The target is the bacillithiol system redox-active protein YtxJ from Bacteroidota.

Target sequence: MNWFKLETFSDYNNMVASSNEEGYFAVAVFKHSTRCPVSMMAKLKMSTTWDIDENKLPLYYLDLIKYREISNQIAVDFDVQHESPQLLVIKNNKCVYHASHGLISVSKVKEVLEIKD

Starting binder sequence: SIYERLERERQILLVIIRFLIMDLRDMKEAGDPDAERHIRQAQSLYRRLAVAPHSMIRSHIMELEAILDQVAYKIPD

Every structure and binding effect described here is a computational prediction, not a measurement.

Round 1. The starting binder, which serves as the current lead, receives I to M at position 16 and E to Y at position 65. I16 rests against target P37, M40 and M41, while E65 touches target M41 and forms a salt bridge with target K45. What is your best estimate: does this pair strengthen, weaken or preserve binding?

Result: It weakens binding greatly, by this estimate. The variant cannot be placed reliably on the target. Altered packing at 16 or the missing charge at 65 could be responsible.

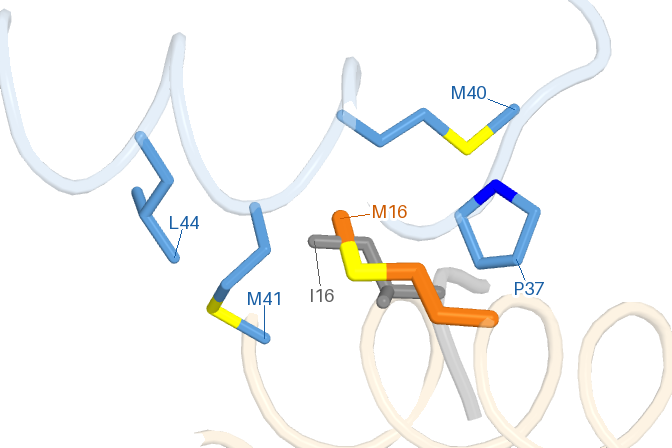
I to M at binder position 16 near target P37, M40, M41 and L44, with the old side chain gray, the new one orange and target residues blue. These views use one predicted model apiece and draw its polar contacts as dashes; the text follows the consensus of the predictions, so the two can differ.

Round 2. The substitutions are E to L at position 65 and L to F at position 68, both in the binder's third helix. E65 meets target M41 and K45, and L68 lies against target P37 and M41. Is this variant predicted to bind worse than the current lead?

Result: Yes, it is predicted to be far worse. No dependable bound arrangement emerges. Leucine cannot pair with a lysine's charge and phenylalanine may crowd its site, but the effects cannot be separated.

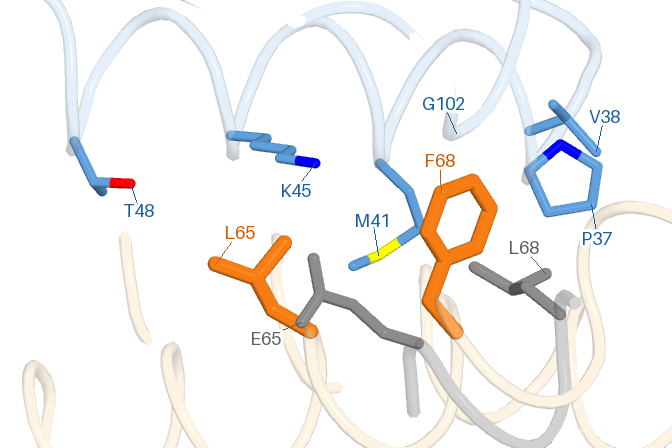
E to L at binder position 65 and L to F at position 68, with target residues including P37, M41 and K45.

Round 3. Binder M22, in the first helix, has no lasting contact with the target. Is M to A at position 22 tolerated without loss of predicted affinity?

Result: Yes, predicted affinity is about the same, and the lead is unchanged. A22 also makes no steady contact, so the long side chain seems dispensable. Binder V15 loses its packing against target M40 at no evident cost.

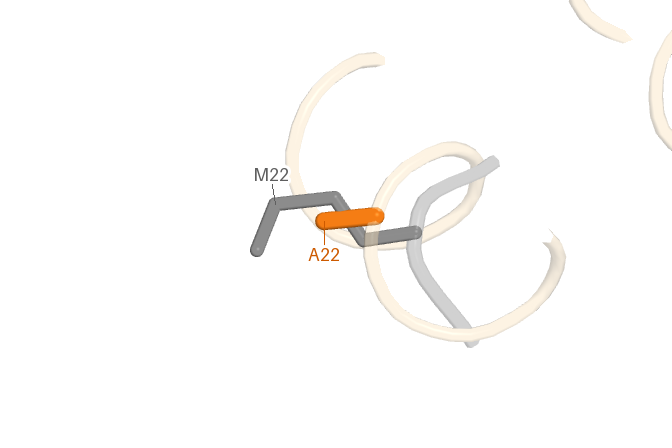
M to A at binder position 22, with no target residue near enough to draw.

Round 4. This variant combines I to R at position 16 with I to V at position 61. I16 covers target P37, M40 and M41, and I61 reaches the same M41 from the third helix. Is it expected to bind more tightly than the current lead?

Result: No, predicted binding is much weaker. The binder's placement becomes uncertain. Burying a charged arginine among nonpolar side chains is a plausible cause, though the smaller valine may contribute.

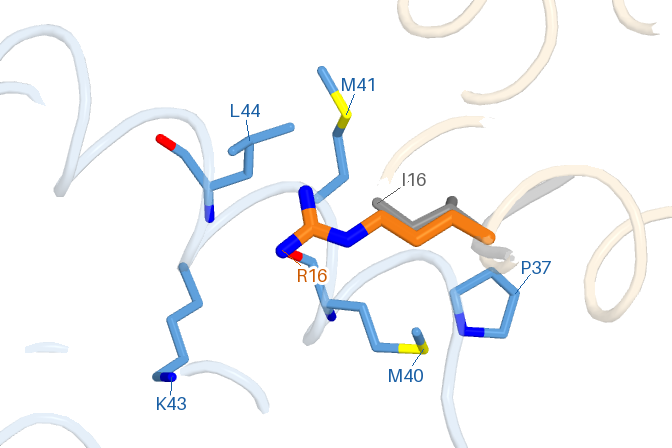
I to R at binder position 16, overlaid on the earlier design's pose, near target P37, M40, M41, K43 and L44.

Round 5. D77, at the end of the binder's terminal loop, only grazes target S33 and S84. Would you estimate that D to N at position 77 strengthens, weakens or preserves binding?

Result: It preserves binding, by this estimate, and is not carried forward. N77 settles against target S84 and hydrogen bonds to its backbone. A bond at a mobile chain end may gain little over bonding to water.

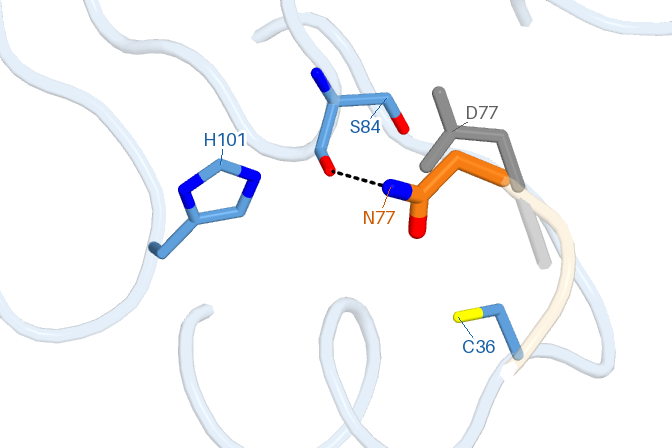
D to N at binder position 77, beside target C36, S84 and H101.

Round 6. The binder takes L to M at position 13 and L to A at position 68. L13, in the first helix, contacts target M41 and L44, while L68 contacts target P37 and M41. Is modelled binding worse than for the current lead?

Result: Yes, modelled binding is worse. M13 keeps only target L44, which binder I16 now also reaches, and A68 merely brushes target V38. Thinner nonpolar cover over target M41 and P37 probably explains the loss, and both substitutions may share in it.

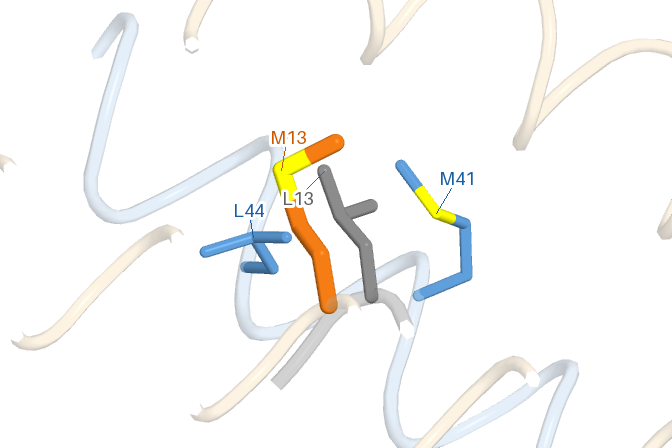
L to M at binder position 13, beside target M41 and L44.

Round 7. Binder F19, in the first helix, leans on target M40, and binder E65 meets target M41 and K45. Are F to L at position 19 and E to D at position 65 tolerated without loss of computed affinity?

Result: Yes, computed affinity is about unchanged, and the lead stays. L19 shifts to target R35 and P37, while D65 retains the packing and the salt bridge. Each substitution keeps its position's chemical character, which likely accounts for the tolerance.

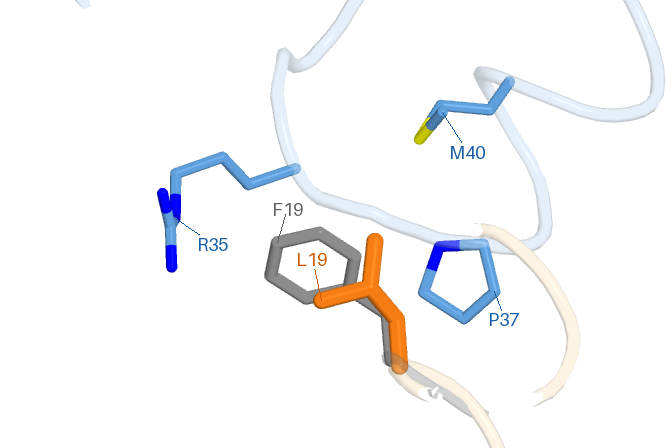
F to L at binder position 19, with target R35, P37 and M40.

Round 8. The only substitution is I to W at position 16, where isoleucine sits against target P37, M40 and M41. Is this variant predicted to bind more tightly than the current lead?

Result: No, predicted binding is far weaker. The complex has no trustworthy geometry. Tryptophan is hydrophobic too, so the likely problem is bulk: its rigid rings may hold the helix away from the target.

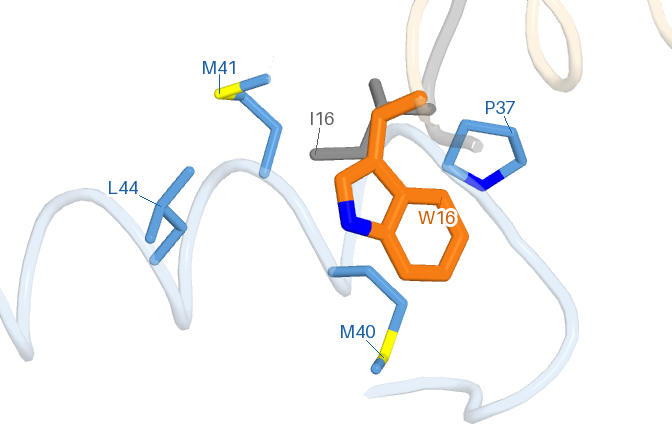
I to W at binder position 16, among target P37, M40, M41 and L44.

Round 9. Binder I61 touches target M41 from the third helix. By your best estimate, does I to Q at position 61 strengthen, weaken or preserve binding?

Result: It strengthens binding, by this estimate, and the variant becomes the current lead, so Q61 is carried forward. Glutamine touches target M41 just as isoleucine does, and the contacts do not explain the gain.

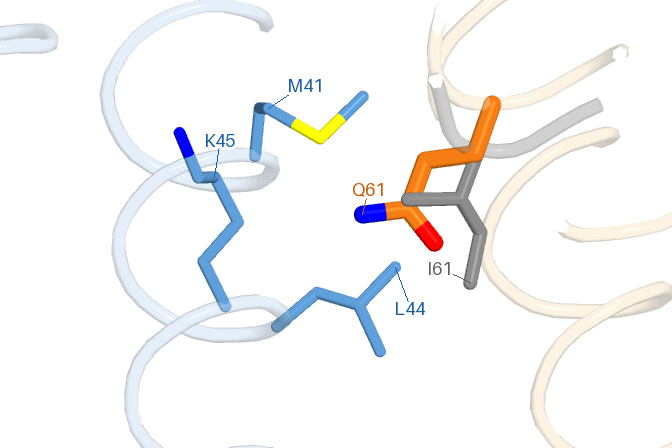
I to Q at binder position 61, near target M41, L44 and K45.

Round 10. Binder L64, a turn further along the third helix, also presses on target M41. Is the variant with L to R at position 64 expected to bind worse than the current lead?

Result: Yes, it is expected to be much worse. No reliable placement is found. Arginine probably brings both excess length and a poorly solvated charge into a snug nonpolar site.

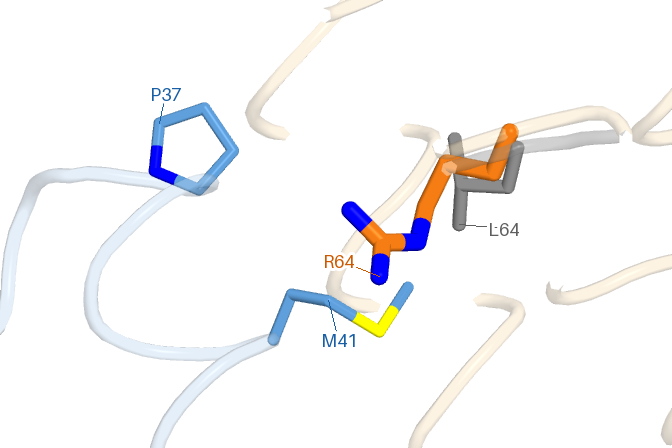
L to R at binder position 64, overlaid on the earlier design's pose, with target P37 and M41.

Round 11. Binder I12, in the first helix, contacts target L44, and binder E65 lies against target M41 while pairing with target K45. Are I to M at position 12 and E to I at position 65 tolerated without loss of predicted affinity?

Result: No, predicted affinity falls. M12 keeps target L44 and I65 keeps target M41, but the salt bridge disappears and binder Q61 comes away from that methionine. The lost charge pair is a reasonable suspect, although neither substitution is tested alone.

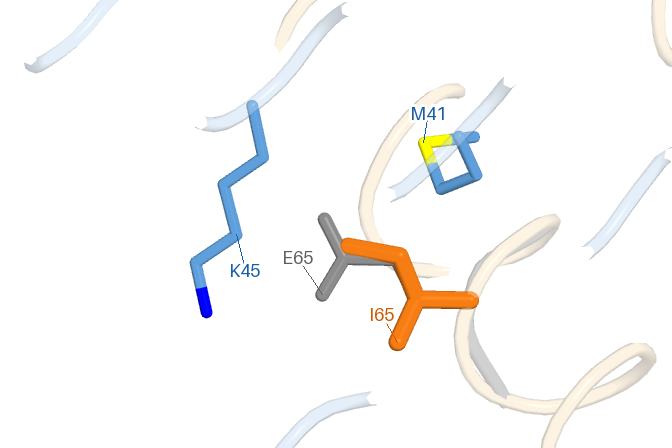
E to I at binder position 65, beside target M41 and K45.

Round 12. Binder L13 spans target M41 and L44. With L to I at position 13, is modelled binding tighter than for the current lead?

Result: No, modelled binding is essentially unchanged, and leucine stays. I13 holds target L44 but gives up M41, suggesting that this position need not reach the methionine while other binder residues cover it.

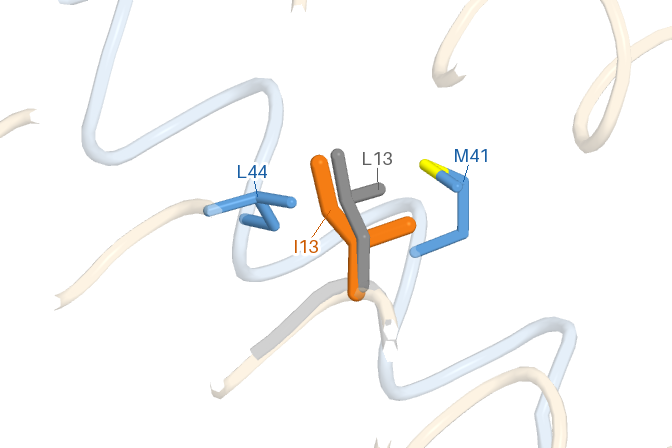
L to I at binder position 13, next to target M41 and L44.

Round 13. The substitution is L to W at position 64, replacing a leucine that rests on target M41. Would you estimate that it strengthens, weakens or preserves binding?

Result: It weakens binding sharply, by this estimate. The bound arrangement is too uncertain to read. Tryptophan carries no charge, so size alone may be enough to disrupt this site.

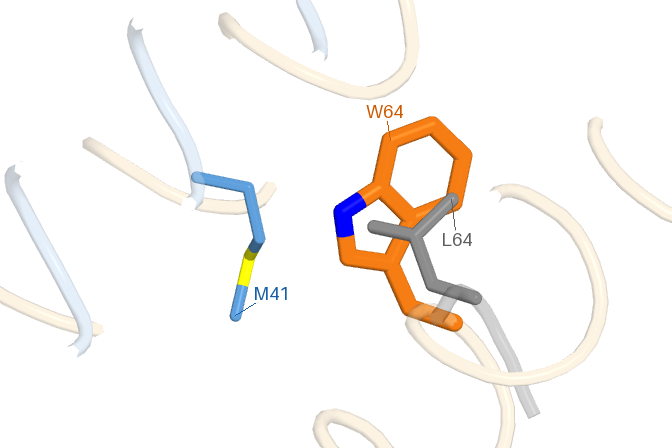
L to W at binder position 64, beside target M41.

Round 14. This variant has D to G at position 23, in the first helix, and A to E at position 72, in the third. D23 skims target P37, and A72 skims target V38. Is it predicted to bind worse than the current lead?

Result: No, it is predicted to be equivalent, and neither substitution is kept. G23 has no stable contact, E72 reaches target H101, and binder D77 gains hydrogen bonds to target H82 and S84. These contacts may be worth little, or glycine's flexibility may offset them.

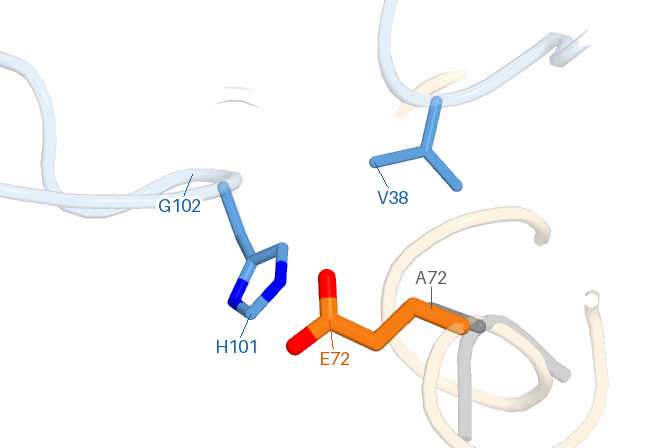
A to E at binder position 72, near target V38, H101 and G102.

Round 15. In the current lead's first helix, V15 lightly touches target M40 and E29 has no regular partner on the target. Are V to A at position 15 and E to A at position 29 tolerated without loss of computed affinity?

Result: Yes, computed affinity holds about level, and the lead stands. A15 still brushes target M40, and A29 stays free. Neither original side chain appears to contribute much to the interface.

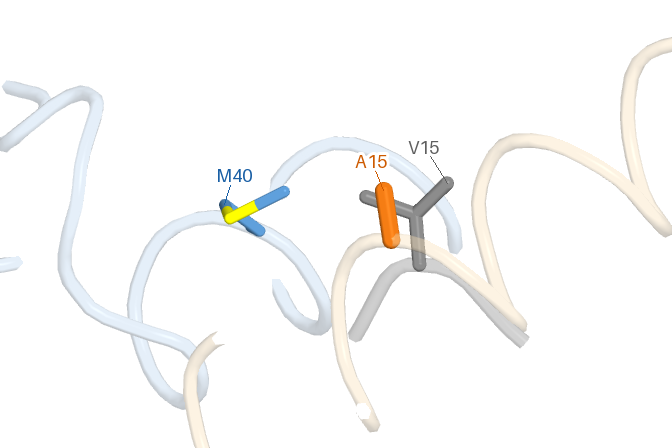
V to A at binder position 15, beside target M40.

Round 16. Binder I16 contacts target P37, M40 and M41. Is the variant with I to V at position 16 expected to bind more tightly than the current lead?

Result: No, binding is expected to be weaker. V16 keeps target P37 and M40 but loses M41, while binder D77 gains a hydrogen bond to target S84. Valine is one carbon smaller and probably underfills the site. Together with the other variants here, this points to a close fit for isoleucine's shape.

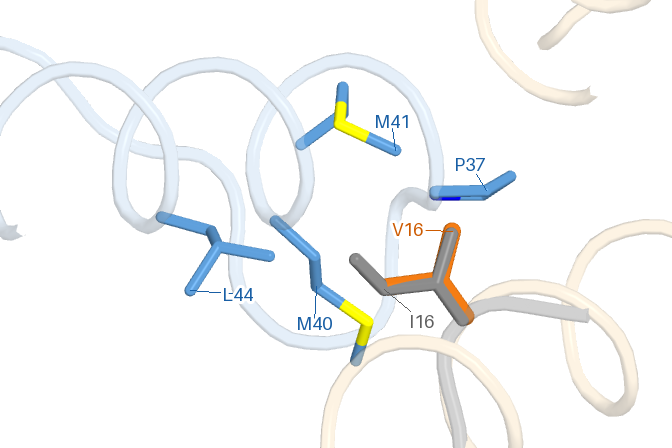
I to V at binder position 16, among target P37, M40, M41 and L44.

Round 17. The substitution is L to Y at position 64, where leucine meets target M41. What is your estimate: is binding strengthened, weakened or preserved?

Result: It is greatly weakened, by this estimate. The variant has no well-defined position on the target. Like arginine and tryptophan, tyrosine is larger than leucine, which suggests that room here is limited.

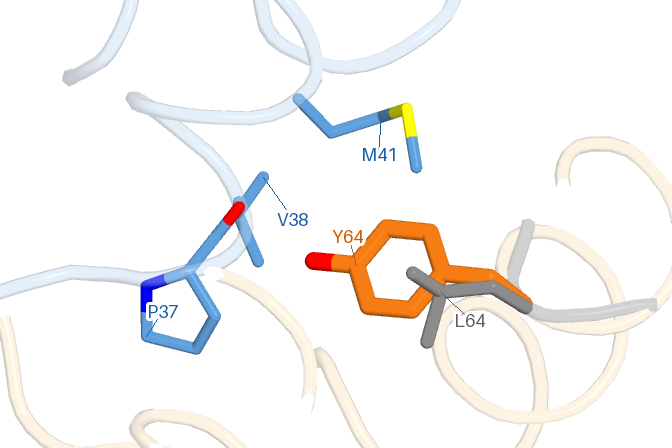
L to Y at binder position 64, overlaid on the earlier design's pose, with target P37, V38 and M41.

Round 18. Binder D23 makes only glancing contact with target P37. Does D to V at position 23 make modelled binding worse than for the current lead?

Result: No, modelled binding is equivalent, and the lead is retained. V23 still only skims the proline, which binder I75 now leaves. Binder D77 gains a salt bridge to target R68 and hydrogen bonds to target H82 and S84. The terminal loop seems able to trade contacts with little net effect.

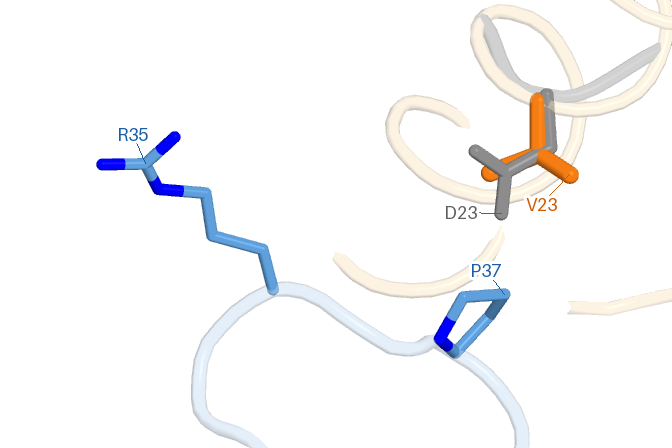
D to V at binder position 23, near target R35 and P37.

Round 19. The first helix receives E to Y at position 9 and F to R at position 19. In the current lead, E9 rests on target T48, and F19 on target P37 and M40. Is this pair tolerated without loss of predicted affinity?

Result: Yes, and predicted affinity even improves greatly, making this the current lead. Y9 lies against target L44. R19 keeps target P37 and M40 and adds a hydrogen bond to the backbone of target T34. Elsewhere, binder A72 settles against target V38 and H101, binder D77 gains a backbone hydrogen bond with target R35, and binder L13 leaves target M41. Tyrosine's ring plausibly suits the nonpolar leucine, while arginine can pack with its stem and bond with its tip, but neither can be credited alone.

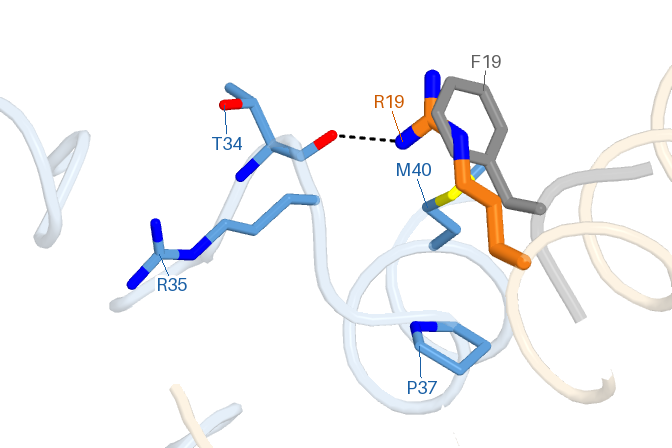
F to R at binder position 19, with target T34, R35, P37 and M40.

The best design overall carries Y9, R19 and Q61. It is predicted to bind far better than the starting binder, and its interface is modelled with confidence.

Final binder sequence: SIYERLERYRQILLVIIRRLIMDLRDMKEAGDPDAERHIRQAQSLYRRLAVAPHSMIRSHQMELEAILDQVAYKIPD

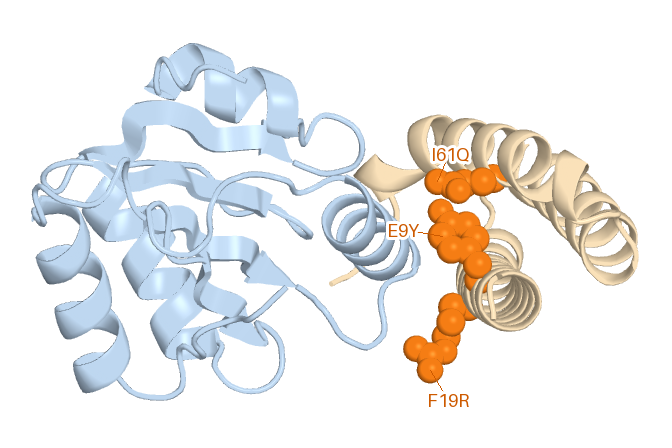
The whole final complex, with the target pale blue, the binder pale orange and side chains that differ from the start as orange spheres.

The predictions favor a binder that covers the target's nonpolar helical patch of P37, M40, M41 and L44 with closely fitting aliphatic side chains. The clearest preferences are isoleucine at binder position 16 and leucine at 64, with I12, L13, L20 and L68 packing around them. An acidic residue at binder position 65, facing target K45, also appears preferred, though the evidence for this and for L68 comes from paired substitutions.

Around that core, the predictions favor glutamine at binder position 61, and tyrosine at 9 together with arginine at 19. They are largely indifferent to the substitutions tried at 15, 22, 23, 29, 72 and 77, even where new hydrogen bonds appear. They argue against enlarging or shrinking position 16, placing bulky or charged side chains at 64 and, less certainly, removing the charge at 65 or changing the size of 68.